The target was a bacterial WYL domain-containing protein.

Target sequence: MANHYEIFISAIHGMKQVKITFDSKEKGIIERICIPFDFGQSRRYKDGLDRFHFYDLDSPDGKHNLSILPEQLHGLEIIEIPFEPKDYVNWTPNWIVVRDWGLYS

Starting nanobody, numbered sequentially along the chain: QVQLVESGGALVQPGGSLRLSCAASGFTFRDHSMIWYRQAPGKEREWVAYISRSGDTTSYEDSVKGRFTISRDDARNTVYLQMNSLKPEDTAVYYCAKSGIYGSSNGGLSWGQGTQVTVSS

Modelled complex:
């Protein structure tokens, strides 16, 4: 049985891109290719709920931050295409999910 | 100040059981997801189990599925890890962690000091 949290953690540790299928309130069910960033509460949303946080590579409007409630996430698949954290992380991170991303841990 | 105090670690034979506890203080416990990690000698700290703030969602690392159970008691500000069918490869220091807020400079994990579990014949 696939567990989205487990797959997400694996993708972070493996530095692999993911394809997600989720219920966008604006657009219905859509797919995106993303970088997996973190899992936890969001500073933007004040409901105290944990979300999956991604960098959306497919963003049509250039807004790359994508935060998805577990119930909105219908599919999560690791793509065997790597990424380098330096290309996407341009701040000093304080990650919730522990990882070894070198200078970007 | 956030405090997480793990207990219940012990020396146990293979096939045995242990229950770890993590007593929490210094924050509103029921508002936070809780996580168990472990670190074996010479290895990186690895995720073991997750429980959501409501307790309705739990997740486990593959090697412990079916043997370990995470639970929480909000009245006692405590998270537990029930470990059954223990194996030598479960030998590690076990850490309790409070989850955090993505996008906040103060939002990272908070850790306990750990409790040692040793599984040896």
């Amino acid at each position: 049985m696939a567990n989205h949290y487990e797959i997400f953690i694996s993708a972070i540790h493996g530095m692999k891109q993911v394809k997600i299928t989720f219920d966008s309130k604006e657009k219905g069910i859509i797919e995106r290719i993303c970088i997996p960033f973190d899992f936890g509460q969001s500073r933007r949303y004040k409901d105290g709920l944990d979300r999956f946080h991604f960098y959306d590579l497919d963003s049509p409007d250039g807004k790359h931050n994508l935060s998805i409630l577990p119930e909105q996430l219908h599919g999560l698949e690791i793509i065997e295409i790597p990424f380098e954290p330096k290309d996407y992380v341009n701040w000093t991170p304080n990650w919730i999910v522990v990882r070894d991303w070198g200078l970007y841990s | 100040q956030v405090q997480l105090v793990e207990s219940g670690g012990a020396l146990v034979q293979p096939g045995g059981s242990l229950r770890l506890s993590c007593a929490a203080s210094g924050f509103t416990f029921r508002d936070h997801s809780m996580i168990w990690y472990r670190q074996a000698p010479g290895k990186e700290r690895e995720w073991v189990a997750y429980i959501s703030r409501s307790g309705d969602t739990t997740s486990y690392e593959d090697s412990v599925k079916g043997r370990f159970t995470i639970s929480r008691d909000d009245a006692r500000n405590t998270v537990y890890l029930q470990m059954n069918s223990l194996k030598p490869e479960d030998t590690a220091v076990y850490y309790c962690a409070k989850s955090g807020i993505y996008g906040s400079s103060n939002g990272g994990l908070s850790w306990g000091q750990g409790t040692q579990v040793t599984v040896s014949s």

All structures and binding outcomes here were predicted computationally, not measured.

The first variant carried G100A in the binder's CDR3, and computed binding went down sharply. Alanine kept the glycine's backbone hydrogen bond with target Q41 and added contact with target I96, while binder R53 and I101 lost their packing against target G48 and S42, respectively. Even a methyl group may have disturbed how the loop sat.

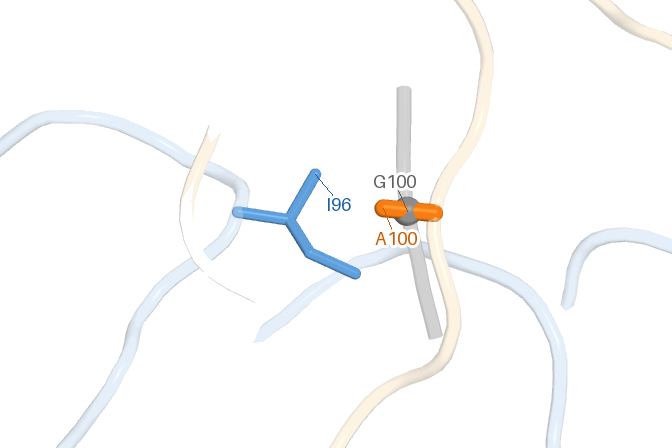
G100A beside target I96, with the old side chain in gray, the new one in orange and the target in blue. In every panel, a dashed line is a polar contact in that particular model; the discussion ignores those that don't recur across predictions.

S99V, also in CDR3, was expected to reduce affinity greatly. Serine had only grazed target F39, G40 and I96, and with valine the binder could not be placed reliably. There may have been too little room for a branched side chain.

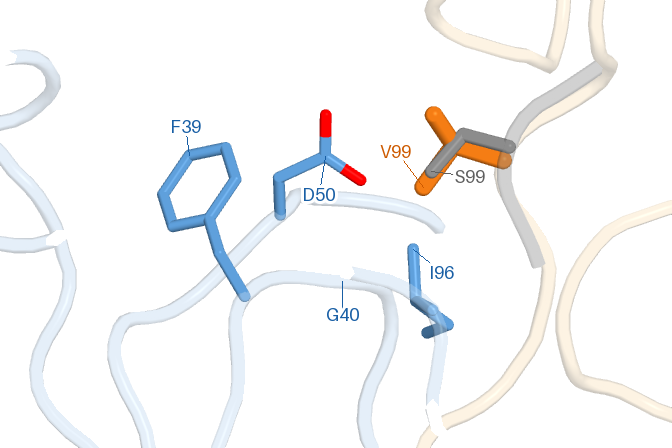
S99V with target F39, G40, D50 and I96.

The CDR3 mutation I101F was expected to hurt. Phenylalanine lay against target Q41, S42 and R43, as isoleucine had, but binder Y102 lost contact with target W95, and a hydrogen bond to target Q41 passed from binder D31 to H32. The larger ring probably unsettled its neighbors.

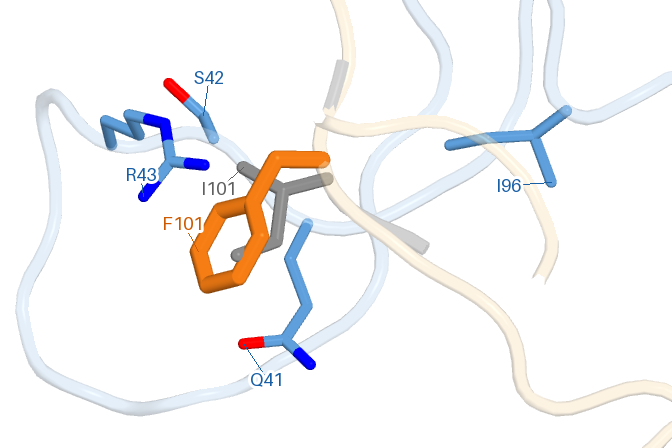
I101F with target Q41, S42, R43 and I96.

S59M in CDR2 left computed binding about level. Methionine retained contact with target Y5 but gave up serine's hydrogen bond to target N3. The backbone of binder Y60 bonded to that asparagine instead, perhaps offsetting the loss. The starting design remained the current lead.

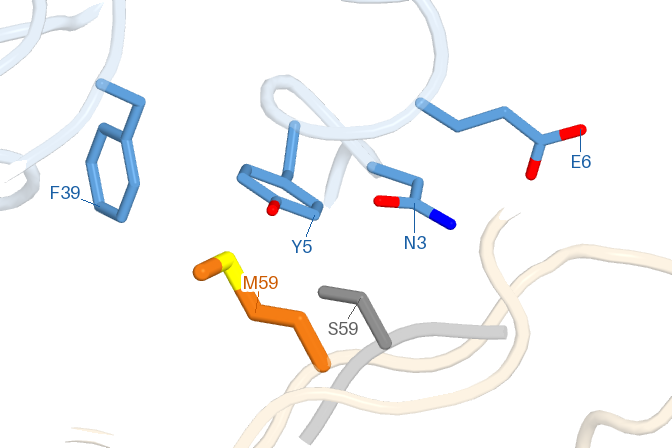
S59M with target N3, Y5, E6 and F39.

With S59I at the same position, computed binding went up. Isoleucine also gave up the bond to target N3, but it rested against target M1 and A2 as well as Y5. Its branched, nonpolar shape seemed to fit the target's N-terminal region better than serine or the more flexible methionine, despite losses elsewhere that included the bond from binder Y60 to target E6. This variant became the current lead, and S59I was carried forward.

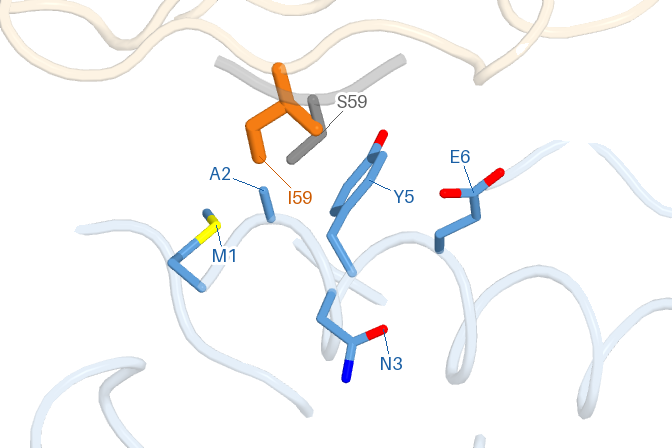
S59I with target M1, A2, N3, Y5 and E6.

G107V in CDR3 was expected to hurt badly. Glycine had lightly brushed target N94 and I96, and valine brushed only N94. So small a contact change did not explain the result, although the loop may have needed glycine's backbone freedom.

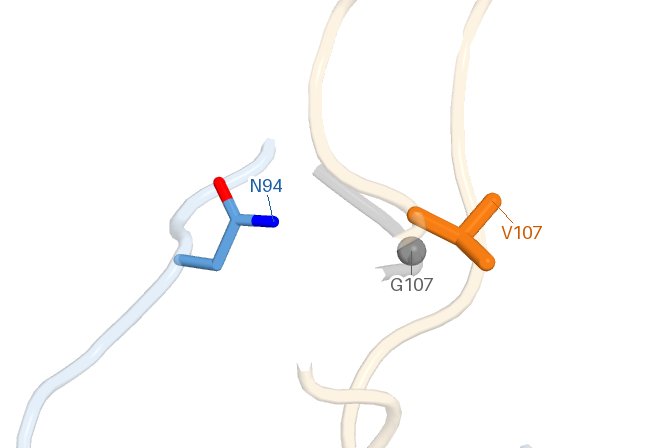
G107V with target N94.

The CDR3 mutation L109W sent computed binding steeply down. Leucine had leaned on target I96, whereas the tryptophan variant yielded no dependable model of the complex. The indole ring was probably too bulky for this site.

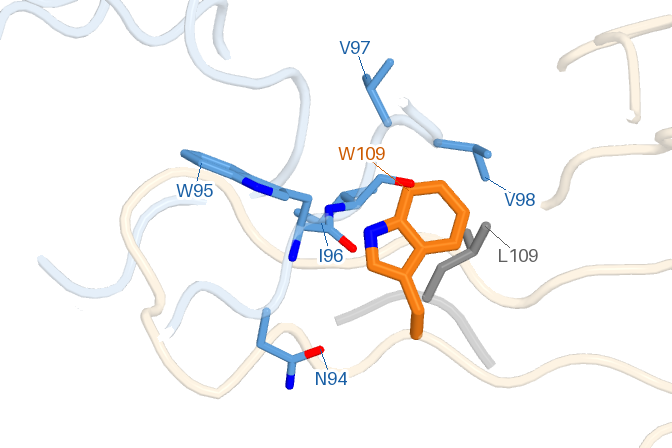
L109W laid onto the earlier design's pose, with target N94, W95, I96, V97 and V98.

S105Y, in the middle of CDR3, was expected to leave affinity essentially unchanged. Both residues hydrogen-bonded to target N94 through the backbone, and the ring added no contact, suggesting that this side chain pointed away from the target.

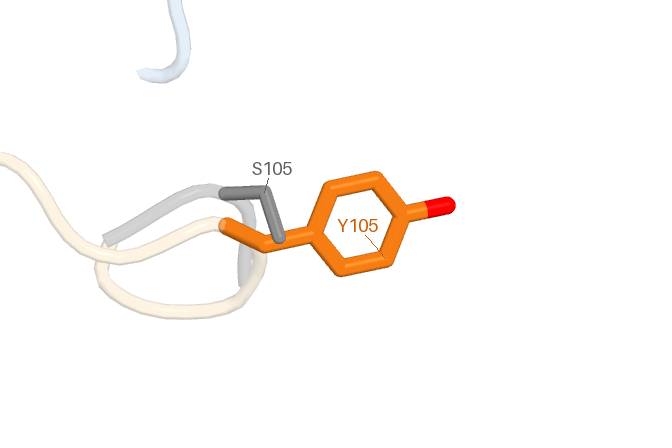
S105Y, with no target residue near enough to be drawn.

When CDR3 carried S99N, computed binding went far down. Asparagine kept serine's marginal contacts with target F39, G40 and I96 and also approached target D50, while binder K65 lost its salt bridge to target E6. Taken with the valine result, this suggested a limit on size that polarity did not relieve.

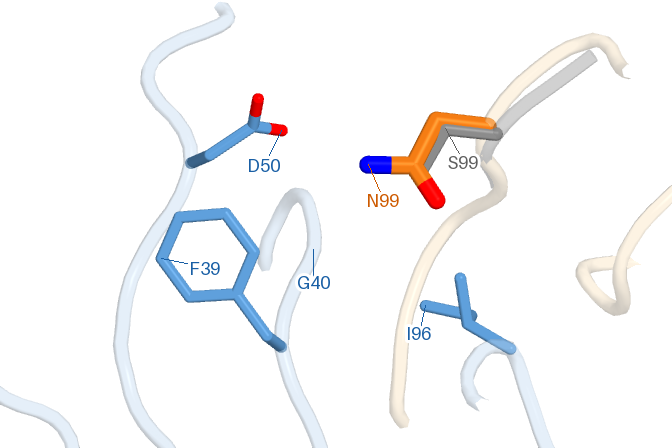
S99N with target F39, G40, D50 and I96.

Y102F, which removed a hydroxyl from CDR3, was expected to reduce affinity. The ring stayed against target F37, D38 and H53 and gained contact with target W91 and W95. Its backbone, however, lost the hydrogen bond with target R43 while keeping the one with Q41. The hydroxyl may have helped position the residue in a way that extra nonpolar contact could not replace.

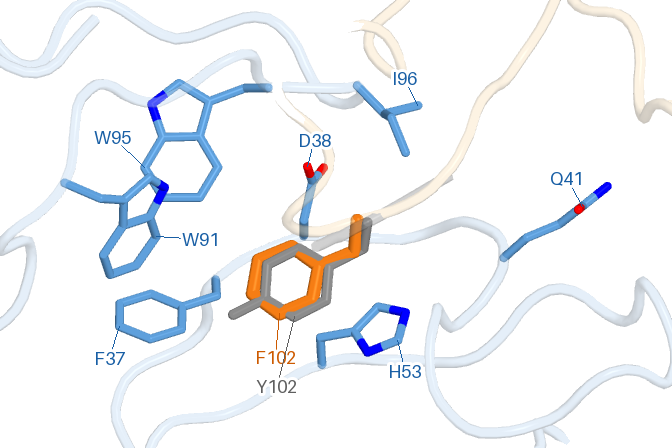
Y102F with target F37, D38, Q41, H53, W91 and W95.

In CDR1, S33R was expected to hurt severely. Serine had hydrogen-bonded to target D50, and with arginine the binding arrangement became uncertain. Although arginine could in principle pair with aspartate, it was probably too long for a gap that serine already spanned.

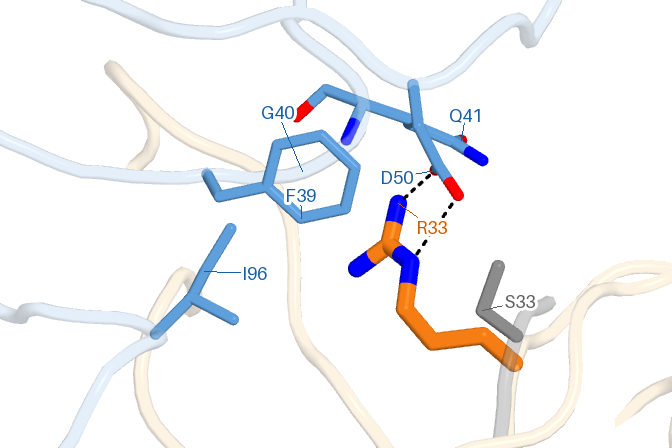
S33R with target F39, G40, Q41, D50 and I96.

With G100P in CDR3, computed binding went down heavily. Proline, which has no amide hydrogen, lost the backbone bond with target Q41 and lay against target N94 and I96. The whole binder shifted, and its framework W47 moved from target Y5 and E6 to V98. Since alanine had also hurt while keeping the bond, the position appeared to need glycine's small size or flexibility.

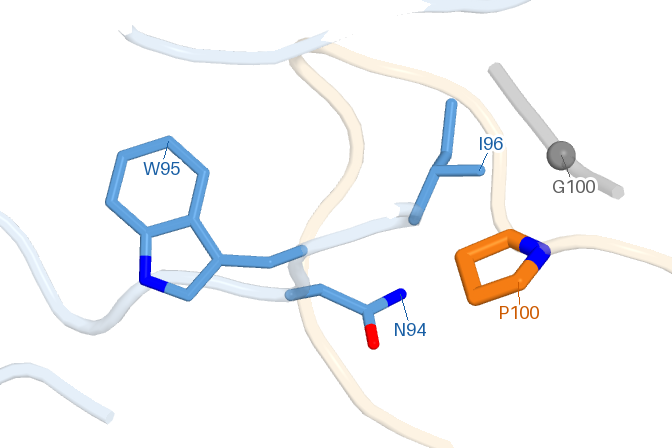
G100P with target N94, W95 and I96.

The CDR3 mutation I101V was expected neither to help nor to hurt. Valine preserved isoleucine's contacts with target Q41, S42 and R43, so the extra carbon appeared dispensable. The current lead kept isoleucine.

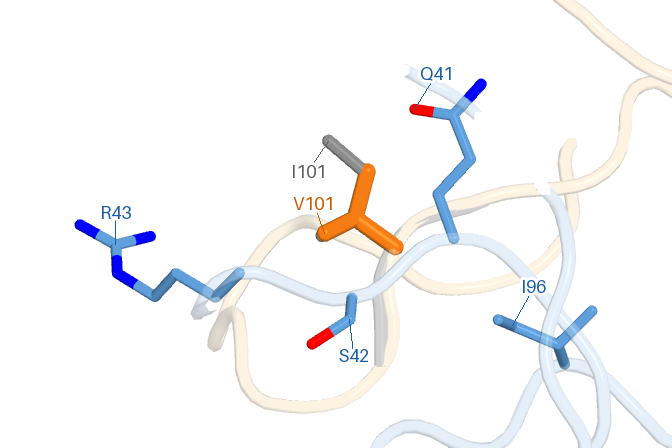
I101V with target Q41, S42, R43 and I96.

G108Y, further along CDR3, was expected to reduce affinity markedly. Glycine had skimmed target N94, W95 and I96, and no trustworthy placement emerged with tyrosine. The loop may have passed too close to this target segment to admit a ring.

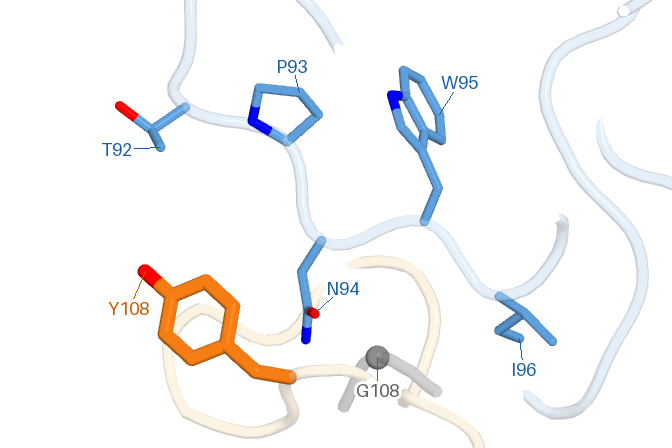
G108Y with target T92, P93, N94, W95 and I96.

S99D in CDR3 took computed binding sharply down. In place of serine's faint contacts, aspartate formed a hydrogen bond to target Q41 but brought a negative charge close to target D50. Repulsion probably contributed, although the results with neutral valine and asparagine suggested that size also mattered.

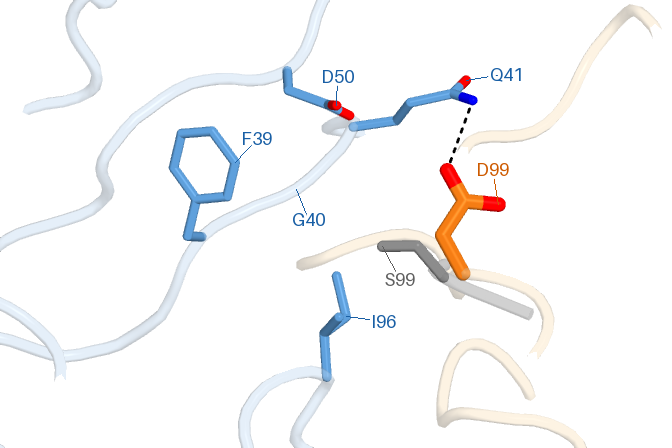
S99D with target F39, G40, Q41, D50 and I96.

The CDR1 variant S33G was expected to hurt greatly. Glycine removed the hydroxyl that had bonded to target D50, and the complex could no longer be modelled with confidence. Together with S33R, this pointed to a need for a short hydrogen-bond donor.

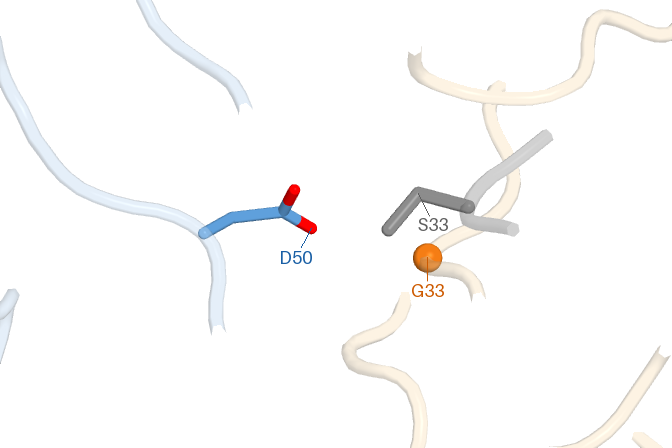
S33G with target D50.

For G103A in CDR3, computed binding went down. Alanine kept glycine's backbone hydrogen bond to target R43, but binder Y102 lost its own bond with that residue, and binder I101 lost contact with target S42. The methyl group may have distorted the loop enough to outweigh new contacts made by binder W47 and S104.

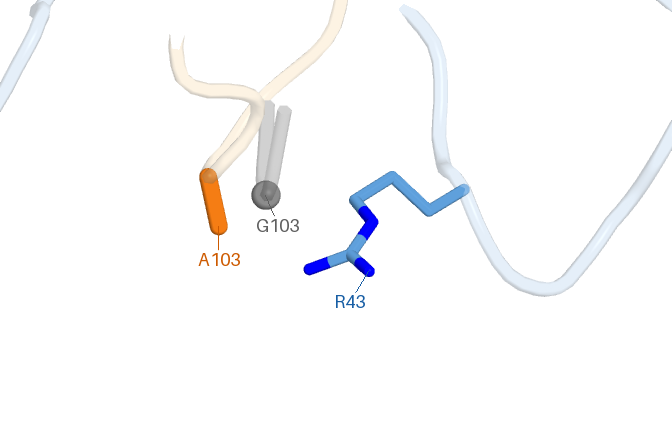
G103A with target R43.

L109I, near the end of CDR3, was expected to enhance affinity greatly. Isoleucine kept leucine's contact with target I96 and added a backbone-to-backbone hydrogen bond with target W95, although binder K65 lost its salt bridge to target E6. Beta-branched residues favor an extended backbone, which may have aligned this stretch with the target. The variant became the current lead.

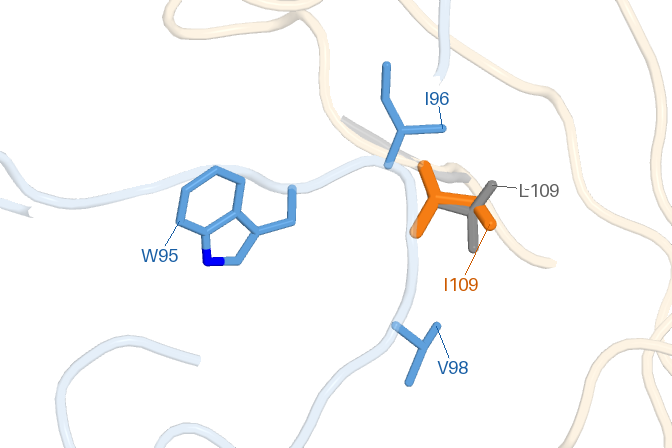
L109I with target W95, I96 and V98.

I101S in CDR3 was expected to reduce affinity. Serine touched only target Q41, where isoleucine had also covered S42 and R43. Given the valine and phenylalanine results, a medium-sized aliphatic side chain seemed best suited to this target loop.

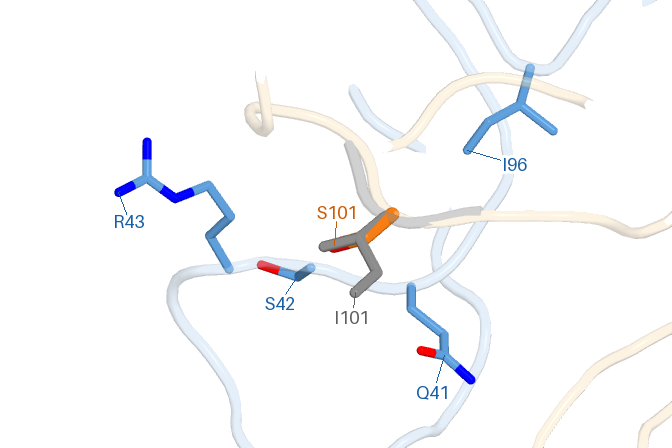
I101S with target Q41, S42, R43 and I96.

The best design overall combined S59I and L109I. Its computed binding was far above that of the starting nanobody, and its interface was predicted with confidence.

Final sequence: QVQLVESGGALVQPGGSLRLSCAASGFTFRDHSMIWYRQAPGKEREWVAYISRSGDTTIYEDSVKGRFTISRDDARNTVYLQMNSLKPEDTAVYYCAKSGIYGSSNGGISWGQGTQVTVSS

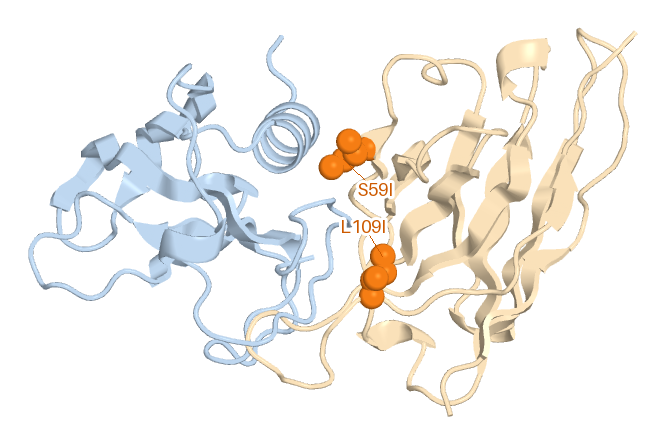
The final complex, with the target in pale blue, the binder in pale orange and the side chains changed by S59I and L109I as orange spheres.

The predictions favored a binder whose CDR3 hydrogen-bonded through its backbone to two target loops. Binder G100, Y102 and G103 engaged the loop containing target Q41 and R43, while binder S105 and I109 engaged target N94 and W95, respectively. Among the side chains tried, the binder did best with isoleucine or valine at 101, tyrosine at 102 against target F37, D38 and H53, and isoleucine at 109 against target I96. Outside CDR3, the predictions favored serine at 33 for target D50 and isoleucine at 59 beside target Y5. Binder Y37, W47, Y50 and W111 supplied further aromatic contacts but were not varied.

The changes to avoid in the binder, by these predictions, were replacing the glycines at 100, 103, 107 and 108, enlarging S99, lengthening or removing the side chain at 33, shrinking 101 to serine, and placing aromatic bulk at 101 or 109. Position 105 tolerated a ring without benefit. Computed gains came from well-fitted, branched nonpolar side chains at existing contacts, with the small residues of CDR3 left intact.